# A minibinder at the surface of a short-chain dehydrogenase

The target was a short-chain dehydrogenase from Staphylococcaceae.

Target sequence: MELQDKTYVVSNAAKSLGRELSMDLAEQGANVILAGVDHIELDNLLEELQESSEGKHKVVMLEQSKEIDWMAIMEEIQEEYSTLNGIILVHTIFTENRSVYDVSFDEFNQVMYEHVWGTYLGIRTLRPMLKDERDAKIINVIEPSFEDVFERNLYYTVTGAIEALTHSTAIELRKEDVDVYALSYRPSIREGESPERSNPEALRTVMSILSGGRSAPTGETIIIN

Starting binder sequence: MDELFRELFENFDDDSDSTEEELEEGLEEMIKEYKKYKNSDDYPEYREAFREFLRFYRRFRRR

The two are predicted to dock like this:
Amino acid sequence: MELQDKTYVVSNAAKSLGRELSMDLAEQGANVILAGVDHIELDNLLEELQESSEGKHKVVMLEQSKEIDWMAIMEEIQEEYSTLNGIILVHTIFTENRSVYDVSFDEFNQVMYEHVWGTYLGIRTLRPMLKDERDAKIINVIEPSFEDVFERNLYYTVTGAIEALTHSTAIELRKEDVDVYALSYRPSIREGESPERSNPEALRTVMSILSGGRSAPTGETIIIN
Amino acid sequence: MDELFRELFENFDDDSDSTEEELEEGLEEMIKEYKKYKNSDDYPEYREAFREFLRFYRRFRRR
């Protein structure tokens, strides 16, 4: 199994892409730490992973803007796993359709706090648990959450911030052999056309990065079409 | 440090009068104090108390 005995944290693991990724990791022999806010859905996923794989899996509660939640995850890893091979941050970002002229200060602060500050917290808190070997990874997976691209100013501002943070973090971690990537969708700009949700391509891309099959430079944003 | 942890344990008691905002402020102060003691001679003791609180917090969080 390509990920045998490797340990990964998956944020927002209960639903959609996070759920599918957690199942793929477990199938490849990984230990999966399932993080999120939905206790019931996470326990259901845990049971499924325990029935279908041999890895050591665990549910942890995570509201990503709360530093104490990240610290509790860090302590769980230290006690039960010793080390961590990757941090997979799954971002499902919801914003209202608003032009640049209409984005409110309150919505701006809420989304930036949850998704951008939350990413800072996850990286800085869990970085010490990563191995100093060449296969340590941080991956920001940005899942599409809308049907069209119009009036998505704040959404793209937030995803741009995550992509910039990915690049900057990769620079800082270069000497420590931790690779940092972002996965992002490039939706169609043609009128009336919805972005196609391509979970299989995103899953293959993450799995390829983790198994050493992808040679993209650290710090890159990888576009999923 | 020990007194801050005791206060936080008490604040998570079902009989506590503390608001969610007051609990969040207490947690932030605990984290700030923990980081301040990271390089002190007392750090191992504070780390052990912090780990015990985090075990309790994880169970509380699942509620």

All structures and binding outcomes here were predicted by computation, and none was measured.

## Charged contacts along the target's helix

Trial 1 changed the binder by K35->L, R47->F and R51->K, and computed binding went down. In the starting design, K35 formed a salt bridge with target E67, R51 formed another with target E75, and R47 grazed target Q78. The variant could not be placed reliably on the target, so its contacts offered no explanation. The starting design remained the parent, the design on which further changes were made.

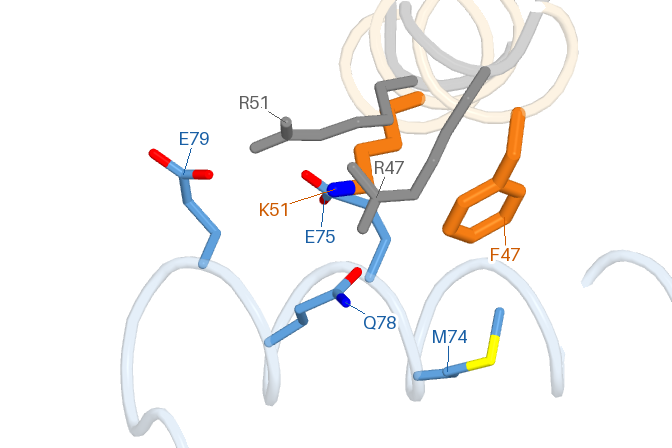
Binder R51->K and R47->F near target M74, E75, Q78 and E79, with old side chains in gray, new ones in orange and target residues in blue. Throughout, dashed lines are the polar contacts of just the one model drawn; some don't hold up in repeat predictions, and the text doesn't count them.

With R47->K and R55->K in trial 2, computed binding held about level. K55 preserved the salt bridge with target E79, suggesting that either positive side chain could serve there. K47 made no lasting contact, though the arginine had made little, and binder F50 lost touch with target I68. The parent was retained.

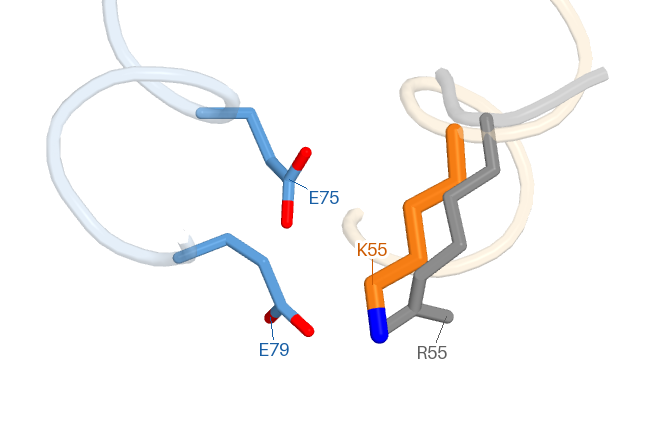
Binder R55->K beside target E75 and E79.

## The patch around target I68 and M71

Trial 3 combined I31->G, L54->W and R61->H, and computed binding went down sharply. In the parent, I31 lay against target E67, I68 and M71, L54 covered target I68, A72 and E75, and R61 paired with target E63 and D69. No dependable pose emerged for the variant, which was dropped. Glycine's missing side chain, tryptophan's bulk or histidine's usual lack of charge could each have contributed.

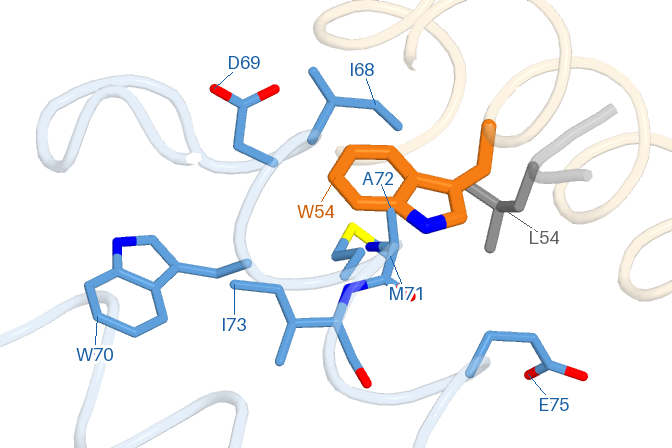
Binder L54->W, laid onto the parent's pose, among target residues including I68, M71, A72 and E75.

Trial 4 made the single change L54->M, and computed binding went up. In the binder's third helix, methionine kept leucine's contacts with target I68, A72 and E75 and also reached M71. Its flexible, unbranched chain probably fitted this partly nonpolar surface more closely. Nearby, binder R51 gave up its salt bridge with target E75, while binder F50 and R58 settled against that glutamate. This variant became the parent.

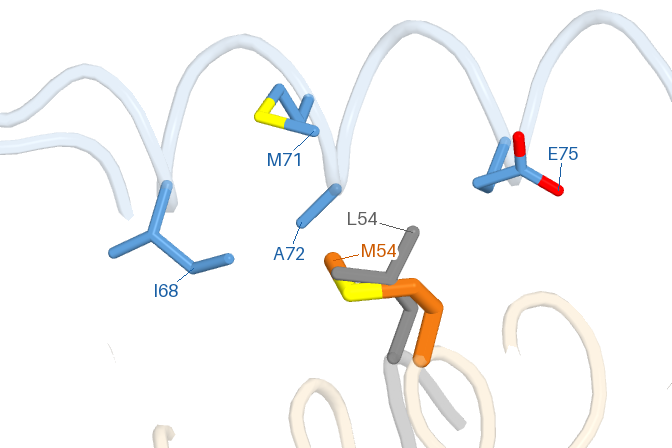
Binder L54->M with target I68, M71, A72 and E75.

After K35->Y, S40->T and Y46->F in trial 5, computed binding went up again. On the binder's second helix, Y35 replaced the salt bridge to target E67 with a hydrogen bond and close packing, both of which a tyrosine can supply. Binder E24 also formed a salt bridge with target K66, as it had at the start. Positions 40 and 46 had no regular target contact before or after. Y35 was thus a plausible contributor, but it was never tested alone, and all three changes were carried forward.

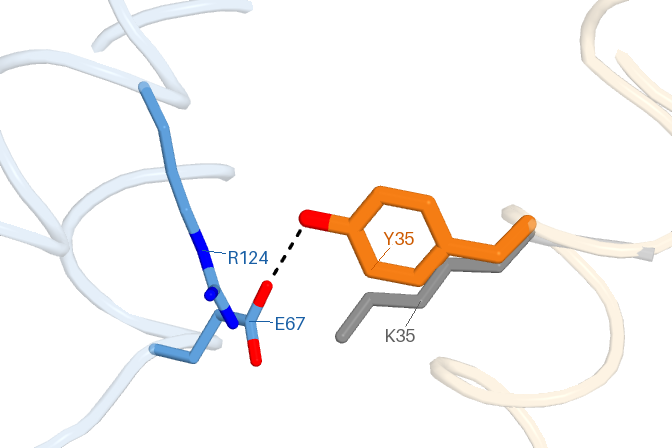
Binder K35->Y with target E67 and R124.

Trial 6 introduced L27->M, F50->H and R51->Y, which sent computed binding far down. L27 had rested on target I68, F50 on target M71, M74 and E75, and R51 on target E79. A polar histidine may have been a poor partner for the methionines, but the variant's placement was too uncertain to show this. The parent stayed.

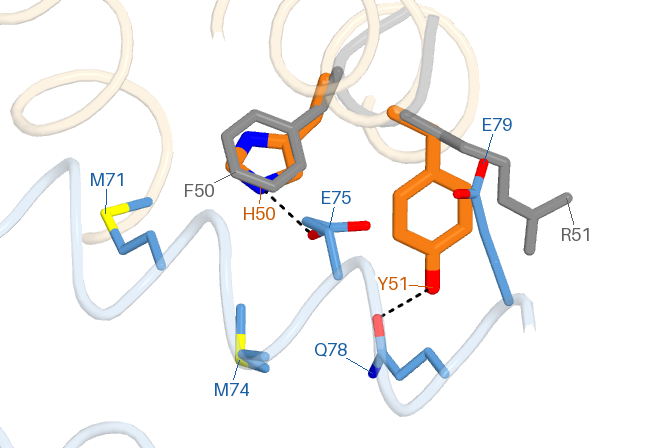
Binder F50->H and R51->Y near target M71, M74, E75, Q78 and E79.

I31->A and R58->N, in trial 7, left computed binding about unchanged. A31 kept only target M71, letting go of E67 and I68. N58 lost arginine's salt bridges with target E76 and E79 and its hydrogen bond to the backbone of target A72, and met target M61 instead. The binder shifted, and its R47 gained a salt bridge with target E79 and packing on E75 and Q78, which may have offset the losses. Neither change was adopted.

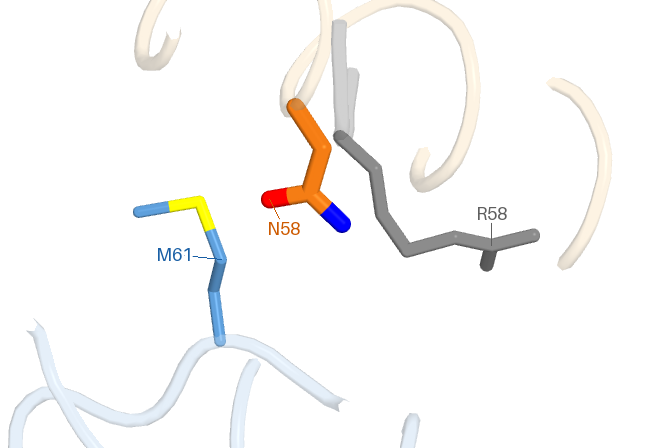
Binder R58->N near target M61, with the parent laid onto the new pose.

## Along the binder's third helix

In trial 8, R47->Q, F50->M and R61->G took computed binding steeply down. The parent's R47 by then formed a salt bridge with target E75, and its R61 formed one with target D69. The variant lacked both charges, as well as the ring that had lain against target M71 and M74. It found no convincing pose and was set aside.

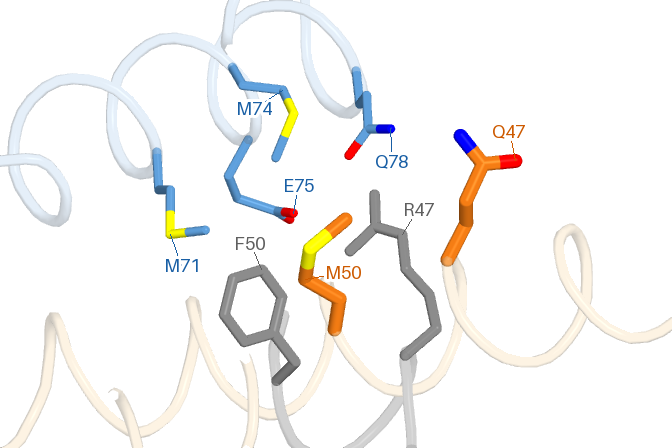
Binder F50->M and R47->Q with target M71, M74, E75 and Q78.

Trial 9 tested R61->N alone, and computed binding went down by a wide margin. Arginine had leaned on target M61 while pairing with target D69, whereas the short, neutral asparagine held neither. The binder moved, its E24 parting from target K66 and its M30 and I31 from target I68. New contacts, such as binder Y35 against target M71, did not compensate. Arginine's reach and charge therefore seemed to anchor this end of the helix, and the parent kept it.

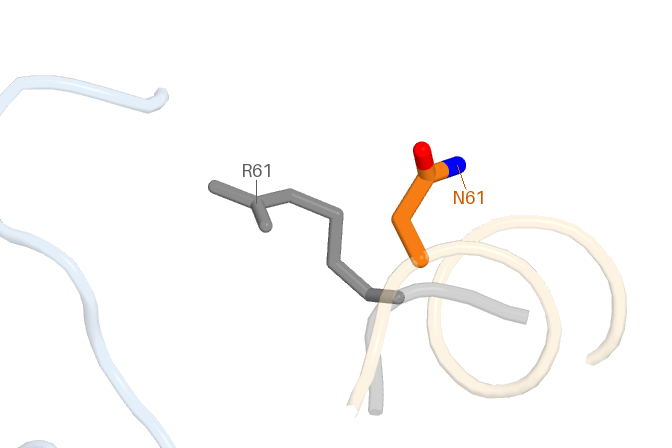
Binder R61->N, with the parent laid onto the new pose and no target residue near enough to draw.

Trial 10 brought together F50->Y, R58->K and R61->W; computed binding went down heavily. Y50 gained a hydrogen bond to target E75 but lost M74. K58 kept the salt bridge with target E76 but not with E79, and W61 found no stable partner in the shifted pose. The result agreed with a need for R61, although the other changes may have added to the loss. The variant was discarded.

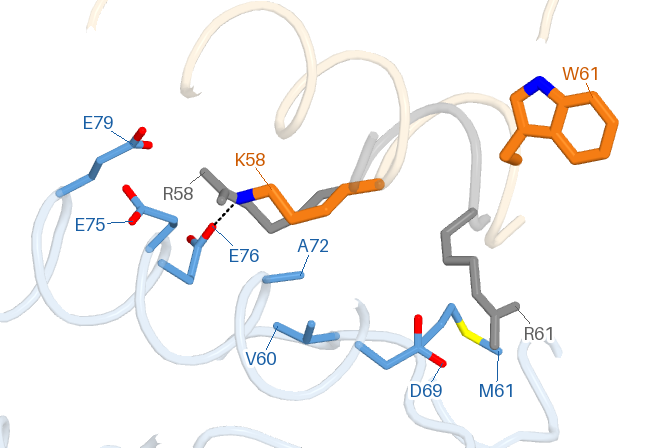
Binder R58->K and R61->W among target residues including M61, D69, A72, E76 and E79.

## The rim of the interface and beyond

With N11->M and F56->A in trial 11, computed binding went up. Neither position, in the binder's first and third helices respectively, had a lasting target contact before or after. Elsewhere, binder M30 lost its packing against target I68. The contacts did not explain the gain, and both changes passed together into the new parent.

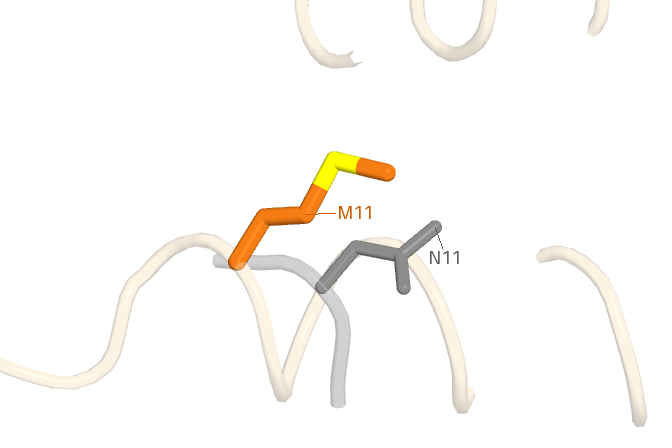
Binder N11->M, with no target residue close enough to show.

Trial 12 made F9->L, S18->V and R47->K, and computed binding scarcely moved. K47 reproduced arginine's salt bridge with target E75 and hydrogen bond to target Q78, so lysine appeared to be an adequate substitute. Binder positions 9, in the first helix, and 18, in a loop, stayed out of the interface. The parent was unchanged.

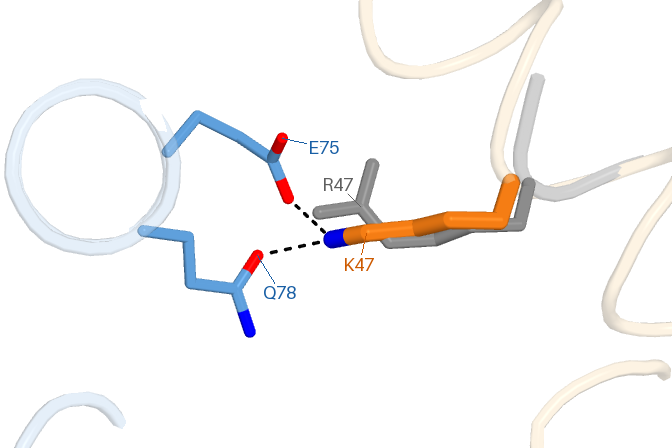
Binder R47->K beside target E75 and Q78.

F9->L and S18->V were tried by themselves in trial 13, and computed binding again stayed about the same. Neither engaged the target. Together with trial 12, this suggested that R47->K was itself roughly neutral and had masked no benefit from the other two changes. The pair was not kept.

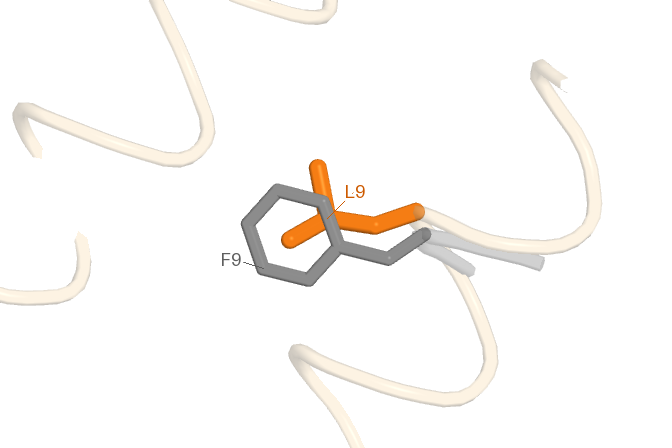
Binder F9->L, with no target residue within drawing distance.

## The binder's second helix and C-terminal stretch

Trial 14 paired Y34->Q with R58->N, and computed binding went far down. Y34 had lain against target M71 and M74, but Q34 only brushed M71. N58 gave up the salt bridges with target E76 and E79 and just grazed target M61, while binder Y35 and Y57 lost their hydrogen bonds to target E67 and D69. Since R58->N had been tolerated in trial 7, the loss of the ring at position 34, or the combination, was the likelier cause. The parent stood.

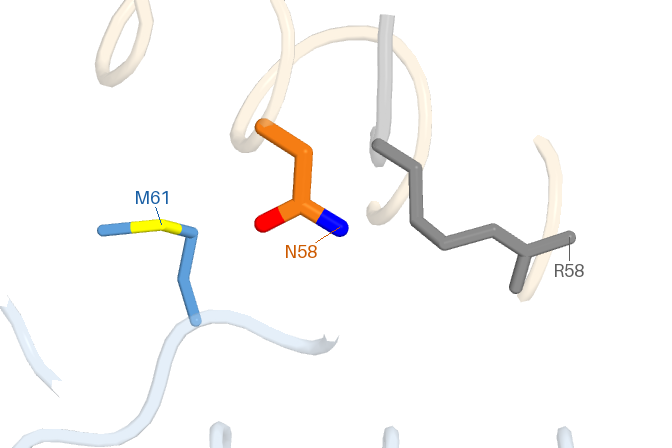
Binder R58->N and target M61, with the parent superimposed on the new pose.

Under L27->D and R55->Y in trial 15, computed binding went down greatly. Aspartate put a charge where leucine had touched the nonpolar target I68, and tyrosine removed the charge that had paired with target E79. Either could have been costly, but no trustworthy pose was available to distinguish them, and neither was retained.

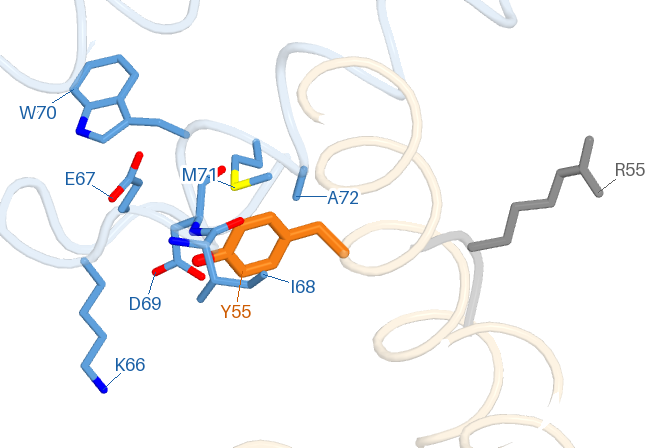
Binder R55->Y, laid onto the parent's pose, with target residues K66 through A72.

Trial 16 applied I31->H, F50->M and R62->T, and computed binding went down steeply. In the parent, I31 and F50 both touched target M71, while R62 formed a salt bridge with target D43 and lay along target V59 and M61. The changes thus affected both the middle and the end of the interface. The variant had no reliable placement and did not replace the parent.

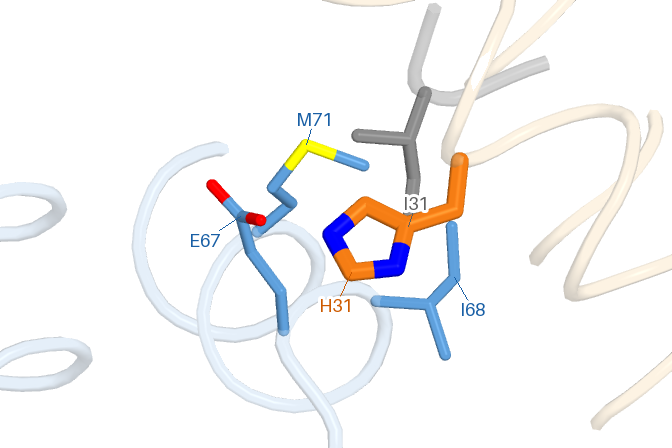
Binder I31->H near target E67, I68 and M71.

L27->I and R62->A, in trial 17, brought computed binding down. I27 still rested on target I68, but A62 only skimmed target H39 and M61, without the salt bridge to D43. Binder E24 also lost its pairing with target K66. Shortening the arginine was the more visible explanation, though it was not isolated. The parent was kept.

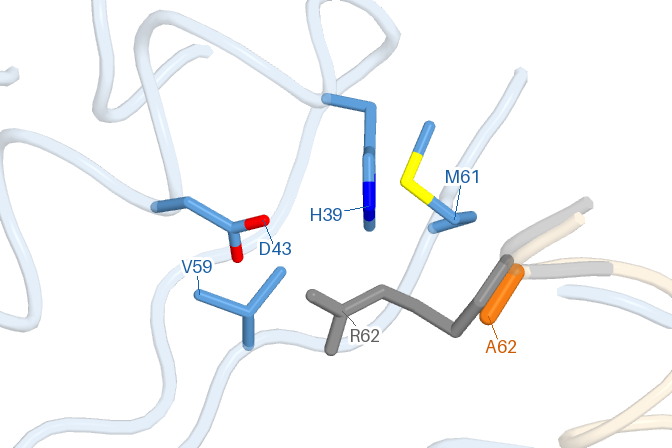
Binder R62->A with target H39, D43, V59 and M61.

## The interface as a whole

The best design came from trial 11, and its computed binding was far above that of the start. It carried N11->M, K35->Y, S40->T, Y46->F, L54->M and F56->A.

Final binder sequence: MDELFRELFEMFDDDSDSTEEELEEGLEEMIKEYYKYKNTDDYPEFREAFREFMRAYRRFRRR

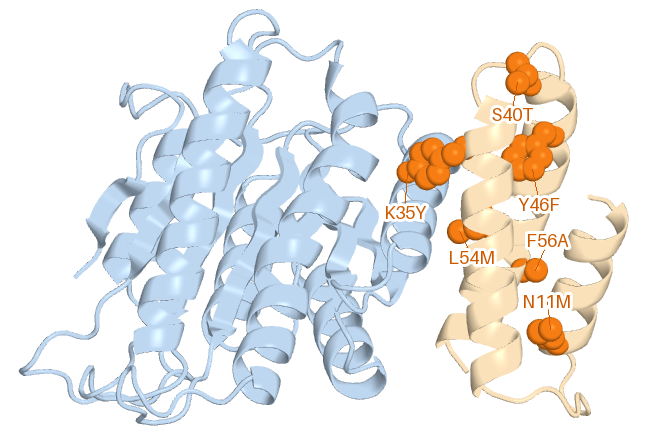
The final complex, with the target in pale blue, the binder in pale orange and side chains that differ from the start as orange spheres.

The predictions favored a binder that covered target I68, M71, A72 and M74 with nonpolar and aromatic side chains, here L27, I31, Y34, F50, M54 and Y57. Methionine at position 54 was the one gain traced to a single change. The binder's Y35 and Y57 added hydrogen bonds to target E67 and D69.

Around that patch, the predictions favored long, positive side chains facing the target's acids. The evidence was clearest for binder R61, paired with target D69. Binder R62 and R58 reached target D43 and E76/E79 respectively, although R58 was dispensable in one shifted pose. Lysine served about as well as arginine at binder positions 47 and 55.

The predictions argued most directly against replacing binder R61 with an uncharged residue. They also disfavored designs that shortened R62, replaced F50, or put polar side chains at binder positions 27, 31 or 34, though those changes were only tested in combination with others.